The surface this antibody covers combines a hydrophobic patch, formed by helices and strands, with a more polar stretch near the end of the target chain. The target is a phenylalanine--tRNA ligase beta subunit B1 domain-containing protein from Pezizomycotina fungi, and the sequence may be just one domain of it.

Target sequence: MPTITVNKADLFKSLGREYTTQEFDELCFEFGIELDEDTTDQDRKEKDGSERPPELKIEIPANRQD

Starting antibody Fv: VH: QVQLQQSGAELMNPGASVKISCKSTGYNVLERWLEWVKQRPGHGLEWMGEILAVLDVINHNEKFKGKAIFTADASSNTAYMELSSLTSEDSAVYYCARVIGGGNTAMDYWGQGTLVTVSA VL: DVLMTQTPLSLPVSLGDQASISCRSSQTLLNSDGNTYLEWYLQKPGQSPKLLIYKVSNRYSGVPDRVSGSGSGTDFTLKISRVEAEDLGVYYCFQASHGPWTFGGGTKLEIK

The two are predicted to dock like this:
Amino acid sequence: MPTITVNKADLFKSLGREYTTQEFDELCFEFGIELDEDTTDQDRKEKDGSERPPELKIEIPANRQD
Amino acid sequence: QVQLQQSGAELMNPGASVKISCKSTGYNVLERWLEWVKQRPGHGLEWMGEILAVLDVINHNEKFKGKAIFTADASSNTAYMELSSLTSEDSAVYYCARVIGGGNTAMDYWGQGTLVTVSA
Amino acid sequence: DVLMTQTPLSLPVSLGDQASISCRSSQTLLNSDGNTYLEWYLQKPGQSPKLLIYKVSNRYSGVPDRVSGSGSGTDFTLKISRVEAEDLGVYYCFQASHGPWTFGGGTKLEIK
């Protein structure tokens, strides 16, 4: 599986700090993983008027997965 | 300056559990892959698995799945490995090691090792 | 699992000699991403391993020019052009191209 999706707010809360998109992208690069998408500035509205929370889509290298 | 400091040697009874700590200074332990490596006398080095705590991603060598549990604590900047149901096969030196980064898998900083001895 | 076979098991040398250590994998280490995740480590008695070479031929910071790595596919070589006392110890190759990642059995570089 090359991509995982995480709730942005939940991830940062569990880590005990927030990261800017640039900070998080740099962190991903240092790990040899890739930040594919940050949905913060995308249209996240649902049919019922609610709004999907911002998400981070991250690619894991194949050699770290069986 | 990056350093990984591991907890001290352990003398354990068969069937017990042990938790080895790996405290990071000089970088945030959650923000790099951390590898765990086993070294038994006469058996060389074995990769046990890894954790990327920032994403809560854990990969095991299947041989150690169910034997080893990897965790990390942000507030203490410390990673842990817990070994369960100890047998004489678990007597070894265990290392934690940080990955270099930038699309690499190489382990550039290693802890000093923790000797676990399981009595007969 | 990928089997990593190192030869020789023991390599006695005189200071100043060239040393050559072989590592052979049971399957190609060239990944679909174009990278070959083959690494070399040195472990001195009573110490943790130290990184020497990553991705076949890249020297880690602080590793002297006399240490070099080469190879491709399934065959890899570590060379030390002029052995010094600080080079003595056990050398391990390591592959991170295929899970589970595996070490070679080690090559002890020692004085004749």

Numbering runs sequentially along each chain. Antibody residues are marked VH or VL, and unmarked residues are the target's. All structures and binding effects here are computed estimates, still to be confirmed by experiment. Each step is compared with the baseline, the best design so far, which changes only when a variant improves on it.

Step 1. With valine in place of VH Leu52 and serine in place of VH Asn59, is the antibody a weaker or stronger partner for the target?

Prediction: Much weaker, it appears. In the baseline, VH Leu52 rests against Phe31 and VH Asn59 hydrogen-bonds to the backbone of Arg64. The shorter side chains may fall short of these partners, but the variant cannot be placed reliably on the target.

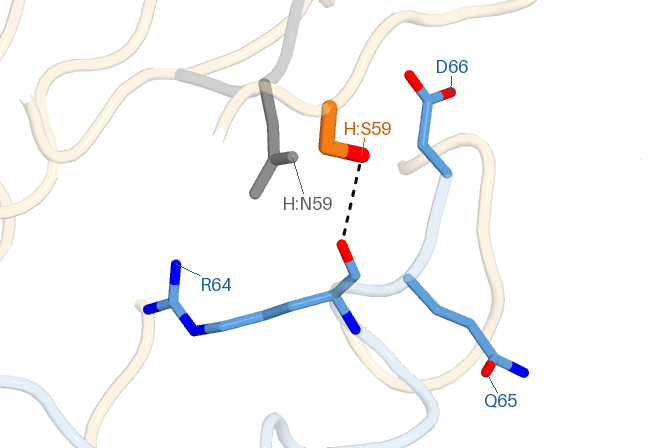
Serine in place of VH Asn59 near Arg64, Gln65 and Asp66, with the old side chain gray, the new one orange and target residues blue. Dashes in these pictures mark polar contacts in a single prediction; the description keeps to bonds found in a majority of the models.

Step 2. Compare the baseline with a variant carrying glycine in place of VH Leu52 and histidine in place of VH Leu55: which binds more tightly?

Prediction: The baseline, by far. These leucines cover Phe31, Leu11 and Ile58, and the variant has no dependable bound structure. Removing one side chain and making the other polar probably leaves this hydrophobic patch poorly matched.

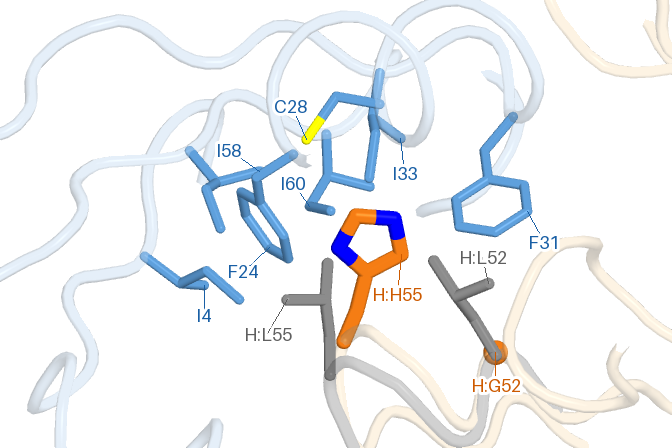
Glycine in place of VH Leu52 and histidine in place of VH Leu55, overlaid on the baseline's pose near Phe31, Ile33 and Ile58.

Step 3. Is tyrosine in place of VH Asn59 deleterious to binding?

Prediction: No, it is about neutral. The hydrogen bond to the Arg64 backbone gives way to ring contacts with Ile60 and Arg64, seemingly an even trade. The baseline keeps asparagine.

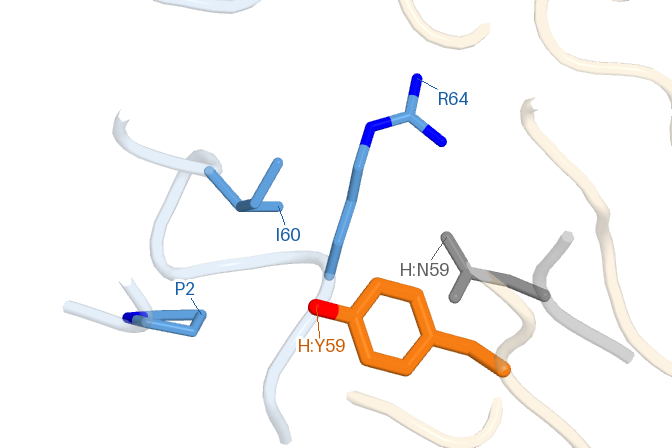
Tyrosine in place of VH Asn59, with Pro2, Ile60 and Arg64.

Step 4. Does methionine in place of VH Leu30, with arginine in place of VH Leu52, make a weaker or stronger partner?

Prediction: A far weaker one. VH Leu30 has no consistent target contact, whereas VH Leu52 touches Phe31. A charge against that hydrophobic surface is the likelier problem, though the changes come together and the variant's position is uncertain.

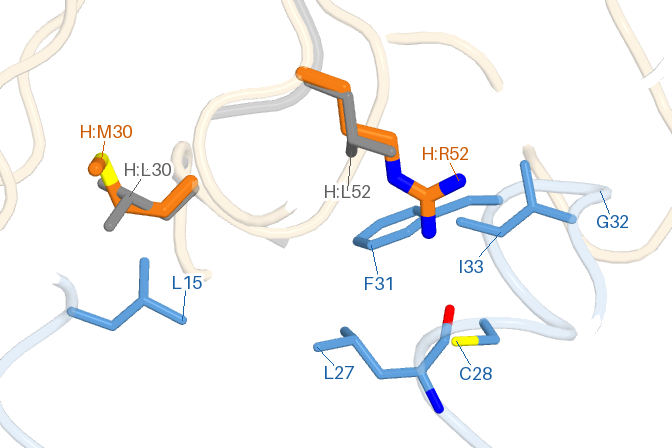
Methionine in place of VH Leu30 and arginine in place of VH Leu52, overlaid on the baseline's pose near Leu15, Phe31 and Ile33.

Step 5. Which binds more tightly, the baseline or a variant with arginine in place of VL Trp101?

Prediction: The baseline does. The tryptophan lies against Asn63 and Arg64 and hydrogen-bonds to the Asn63 backbone. No trustworthy complex emerges with arginine, which plausibly suffers from losing the ring and bringing positive charge close to Arg64.

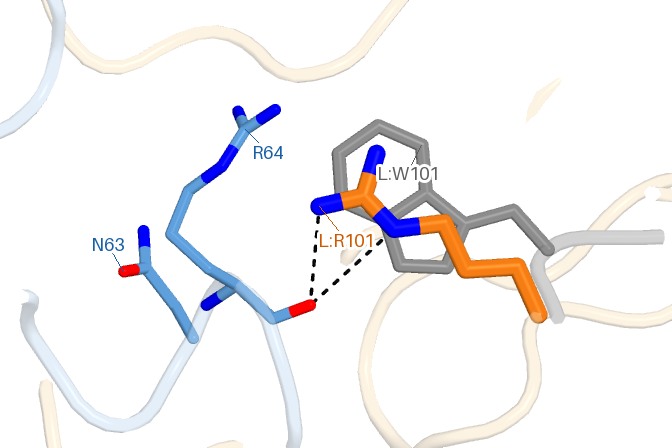
Arginine in place of VL Trp101, beside Asn63 and Arg64.

Step 6. Is it deleterious to put arginine in place of VH Gly103 and valine in place of VL Gly99?

Prediction: No, it is advantageous. Both glycines only graze the target. VH Arg103 now forms a salt bridge with Glu34 and leans on Pro61, VL Val99 meets Arg64 and Gln65, and VH Asn59 gains a hydrogen bond to Gln65. The new side chains seem to fill unused space, and both enter the baseline.

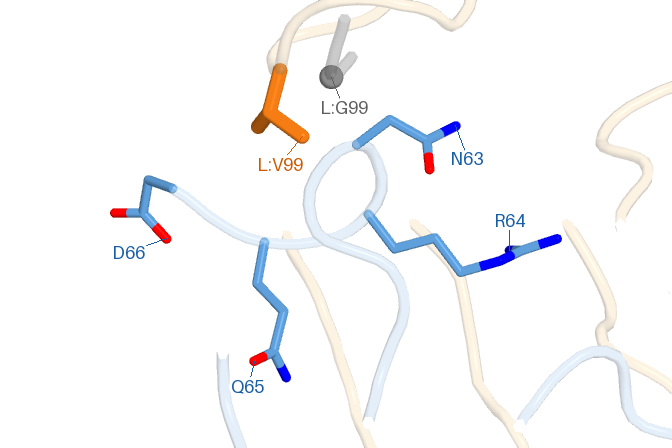
Valine in place of VL Gly99, with Asn63, Arg64, Gln65 and Asp66.

Step 7. With tryptophan in place of VH Glu50 and phenylalanine in place of VL Trp101, is the antibody a weaker or stronger partner?

Prediction: Stronger, it appears. VH position 50 trades its salt bridge to Arg64 for ring contact and a hydrogen bond to that residue's backbone. VL Phe101 cannot keep the hydrogen bond to Asn63, but lies against both Asn63 and Arg64. Elsewhere, VH Trp33 reaches Pro61, while the bond to Gln65 is among the contacts lost. Aromatic rings may suit the flat, charged end of Arg64, especially as VH Glu35 still offers it a counter-charge. Both changes are carried forward.

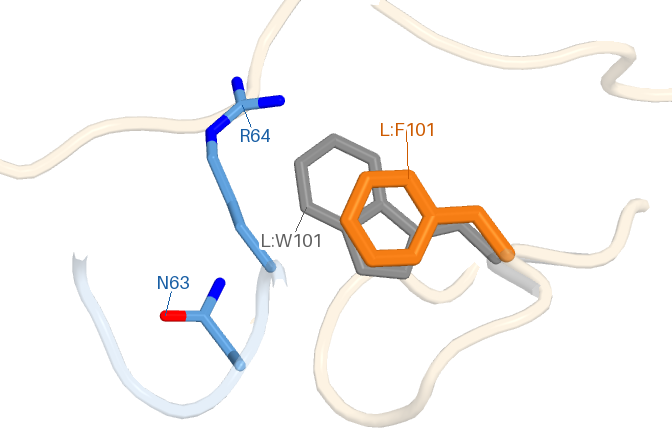
Phenylalanine in place of VL Trp101, beside Asn63 and Arg64.

Step 8. Compare the variant with phenylalanine in place of VH Leu52 against the baseline: which binds more tightly?

Prediction: The variant. In this baseline the leucine just brushes Ile33, while phenylalanine sits against both Phe31 and Ile33, suggesting that the larger ring fills the patch better. VH Glu31 also gains contact with Leu15, and VH Arg103 hydrogen-bonds to the Gly32 backbone. VH Phe52 joins the baseline.

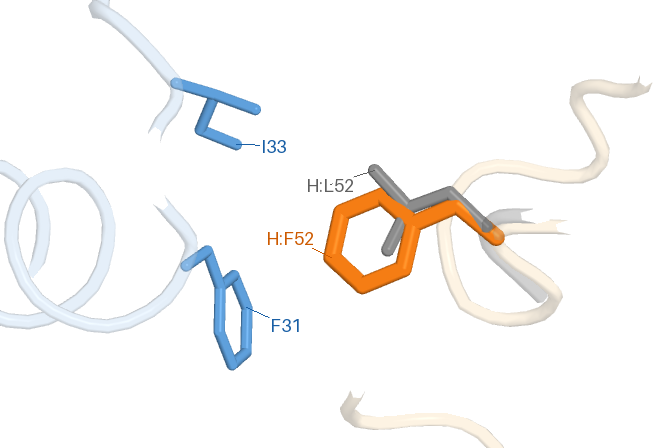
Phenylalanine in place of VH Leu52, with Phe31 and Ile33.

Step 9. Is tyrosine in place of both VH Glu31 and VH Asn104 deleterious to binding?

Prediction: Yes, severely. VH Tyr31 keeps the contacts with Leu15 and Phe31 and adds a hydrogen bond to the Leu15 backbone, while position 104 goes from skimming Arg64 to no lasting contact. However, VH Trp50 loses its hydrogen bond to Arg64, VL Val99 leaves Arg64, and VH Arg103 leaves Pro61. These wider losses may outweigh the local gain.

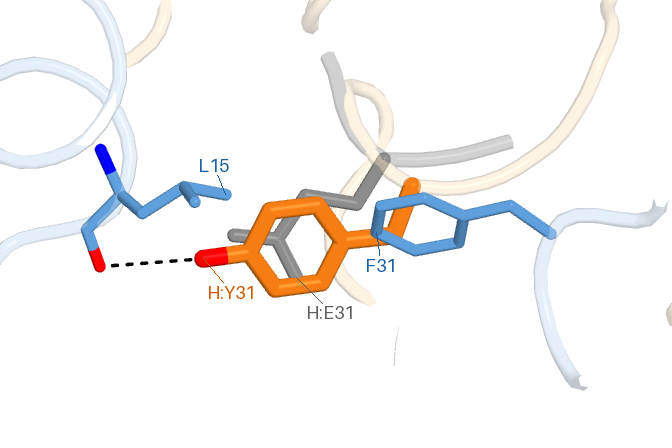
Tyrosine in place of VH Glu31, with Leu15 and Phe31.

Step 10. Does leucine in place of VL Tyr37, with isoleucine in place of VL Val99, give a weaker or stronger partner?

Prediction: A much weaker one. The tyrosine rests on Asn63, which leucine scarcely reaches. VL Ile99 still meets Arg64 and Gln65 but exchanges Asp66 for Asn63. VH Arg103 moves off Pro61 and forms a salt bridge with Glu34. Loss of the ring may matter, though this pair cannot show it.

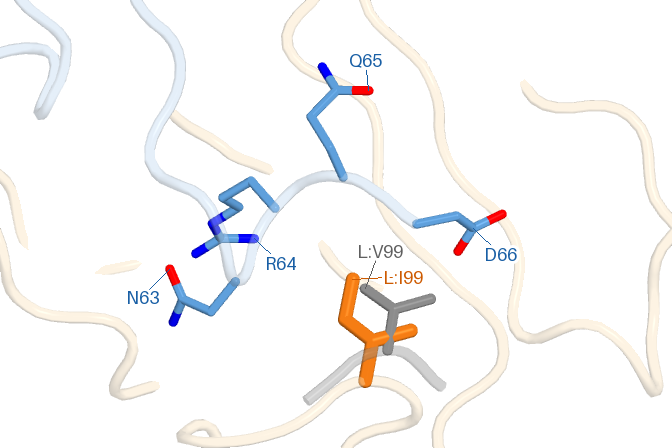
Isoleucine in place of VL Val99, with Asn63, Arg64, Gln65 and Asp66.

Step 11. Which binds more tightly, the baseline or a variant with serine in place of VH Leu55 and lysine in place of VH Arg103?

Prediction: The baseline, by a wide margin. VH Leu55 nestles among Ile4, Leu11 and Ile58, and VH Arg103 engages Gly32 and Pro61. Serine is probably too small and polar for that pocket, and lysine keeps the charge without arginine's shape. How the variant would sit is unresolved.

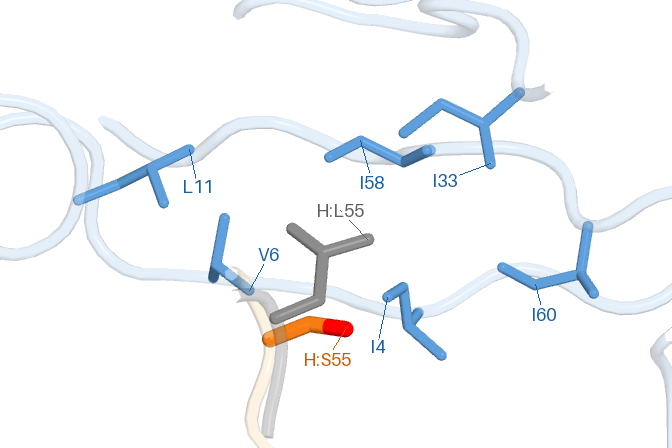
Serine in place of VH Leu55, with Ile4, Leu11, Ile58 and their neighbours.

Step 12. Is it deleterious to restore glutamate in place of VH Trp50 and leucine in place of VH Phe52?

Prediction: Yes, strongly. Glutamate regains the salt bridge to Arg64 but loses the backbone hydrogen bond, and leucine touches Ile33 without reaching Phe31. VH Trp33 and VH Arg103 both lose Pro61, though the latter pairs with Glu34. The salt bridges apparently cannot make up for the missing rings.

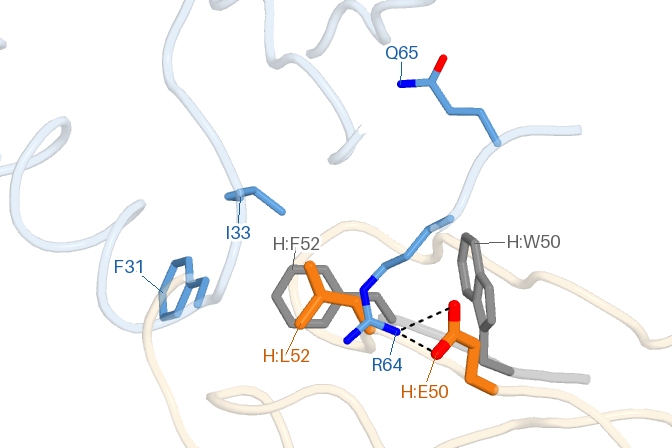
Glutamate in place of VH Trp50 and leucine in place of VH Phe52, with Phe31, Ile33, Arg64 and Gln65.

Step 13. With phenylalanine in place of VH Leu55 and arginine in place of VH Gly102, is the antibody a weaker or stronger partner?

Prediction: Far weaker, it appears. VH Leu55 already occupies its pocket, and VH Gly102 comes close enough for a hydrogen bond between its backbone and that of Glu30. Either site could be crowded by more bulk, but the modelled complex is too uncertain to say which.

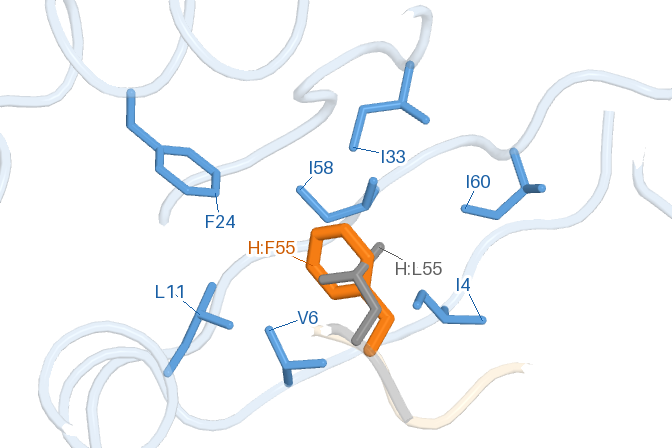
Phenylalanine in place of VH Leu55, with Ile4, Leu11, Phe24, Ile58 and their neighbours.

Step 14. Compare the baseline with the variant carrying arginine in place of VL Tyr37: which binds more tightly?

Prediction: The baseline does, by far. Arginine touches Asn63 as tyrosine does, and the only loss is between VH Arg103 and Pro61. The contacts do not explain so large a drop.

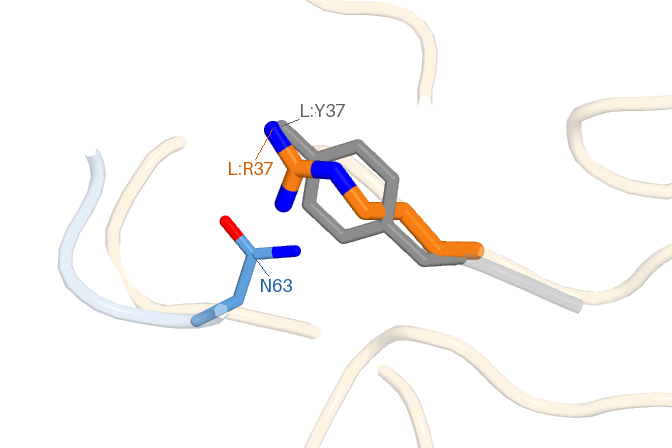
Arginine in place of VL Tyr37, beside Asn63.

Step 15. Is leucine in place of VH Glu31, with aspartate in place of VH Trp33, deleterious to binding?

Prediction: Yes, highly deleterious. VH Glu31 touches Leu15 and Phe31, while VH Trp33 hydrogen-bonds to the Phe31 backbone and spans Ile33, Ile60, Pro61 and Arg64. The variant finds no convincing fit. A small acid is unlikely to replace so central a ring, making aspartate the main suspect.

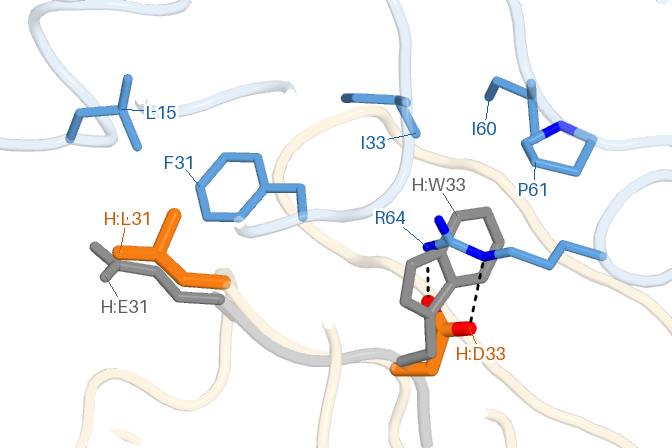
Leucine in place of VH Glu31 and aspartate in place of VH Trp33, with Leu15, Phe31, Ile60, Pro61 and Arg64.

Step 16. Does asparagine in place of VL Phe101 make a weaker or stronger partner?

Prediction: A much weaker one. The ring lies against Asn63 and Arg64, whereas asparagine only brushes Asn63, and VH Arg103 loses its bond to Gly32. Together with step 5, this suggests a need for a broad aromatic face.

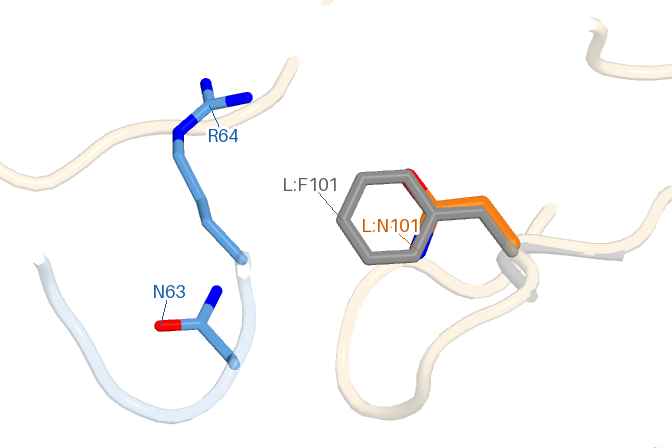
Asparagine in place of VL Phe101, beside Asn63 and Arg64.

Step 17. Which binds more tightly, the baseline or a variant with leucine in place of VH Val54 and glycine in place of VH Arg103?

Prediction: The baseline. Leucine extends the valine's contact with Leu15 to Leu11 and Phe31, but VH Leu55 loses Leu11. Glycine gives up Gly32 and Pro61 and merely grazes Phe29. Either the lost arginine or competition between the neighbouring leucines could be responsible.

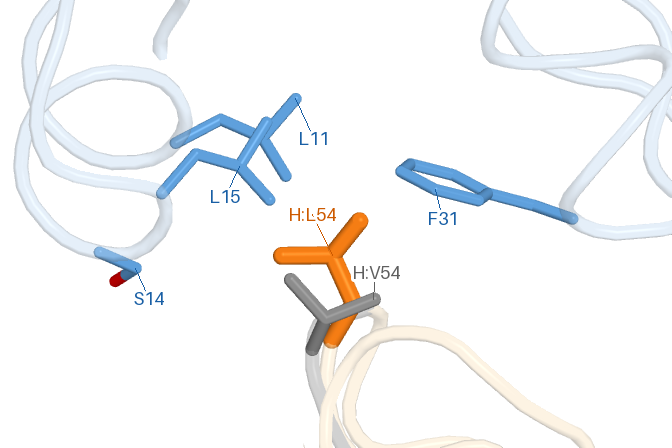
Leucine in place of VH Val54, with Leu11, Ser14, Leu15 and Phe31.

Step 18. Is phenylalanine in place of VH Val54 deleterious to binding?

Prediction: Yes, markedly. The ring keeps Leu15 and adds Phe24, Leu27, Phe31 and Ile33, while VH Glu31 loses Leu15. The added contacts do not account for the result, though the ring may crowd a patch that VH Phe52 already fills.

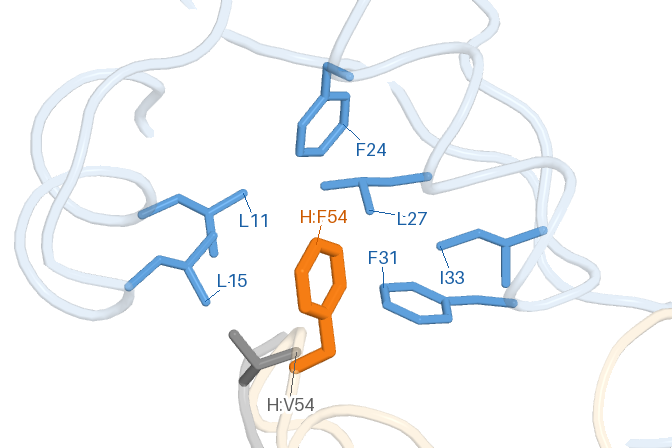
Phenylalanine in place of VH Val54, with Leu15, Phe24, Leu27, Phe31 and Ile33.

The best design overall comes from step 8 and carries VH Trp50, VH Phe52, VH Arg103, VL Val99 and VL Phe101. It is predicted to bind far better than the starting antibody, and its interface is modelled with confidence.

Final sequence: VH: QVQLQQSGAELMNPGASVKISCKSTGYNVLERWLEWVKQRPGHGLEWMGWIFAVLDVINHNEKFKGKAIFTADASSNTAYMELSSLTSEDSAVYYCARVIGGRNTAMDYWGQGTLVTVSA VL: DVLMTQTPLSLPVSLGDQASISCRSSQTLLNSDGNTYLEWYLQKPGQSPKLLIYKVSNRYSGVPDRVSGSGSGTDFTLKISRVEAEDLGVYYCFQASHVPFTFGGGTKLEIK

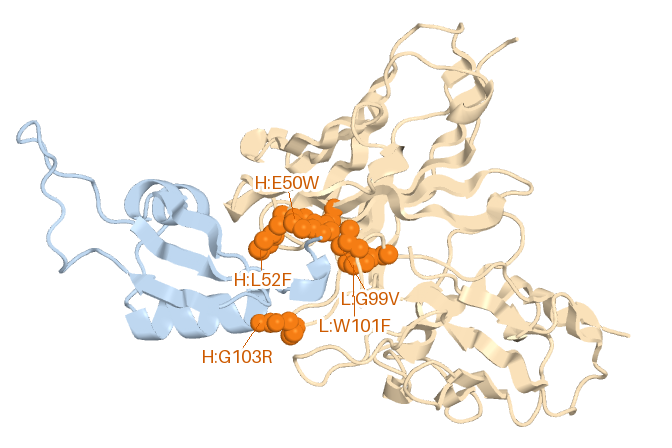
The final complex, with the target pale blue, the antibody pale orange and side chains that differ from the start as orange spheres.

On the hydrophobic patch, the predictions favor side chains of matched size: phenylalanine at VH 52 against Phe31 and Ile33, a compact valine at VH 54 on Leu15, and leucine at VH 55 among Ile4, Leu11 and Ile58. VH Trp33 links this patch to Pro61 and Arg64.

Around Asn63 and Arg64, they favor aromatic rings at VH 50, VL 37 and VL 101, with VH Glu35 supplying a salt bridge and VL Val99 covering the end of the chain. The favored design also pairs VH Gly102 with the Glu30 backbone and sets VH Arg103 against Gly32 and Pro61. Several of these preferences rest on paired changes and are therefore less certain.

The predictions argue against small or charged replacements in the hydrophobic patch, a bulky ring at VH 54, and loss of the rings beside Asn63. Extra contacts or salt bridges are not enough in themselves to improve predicted binding.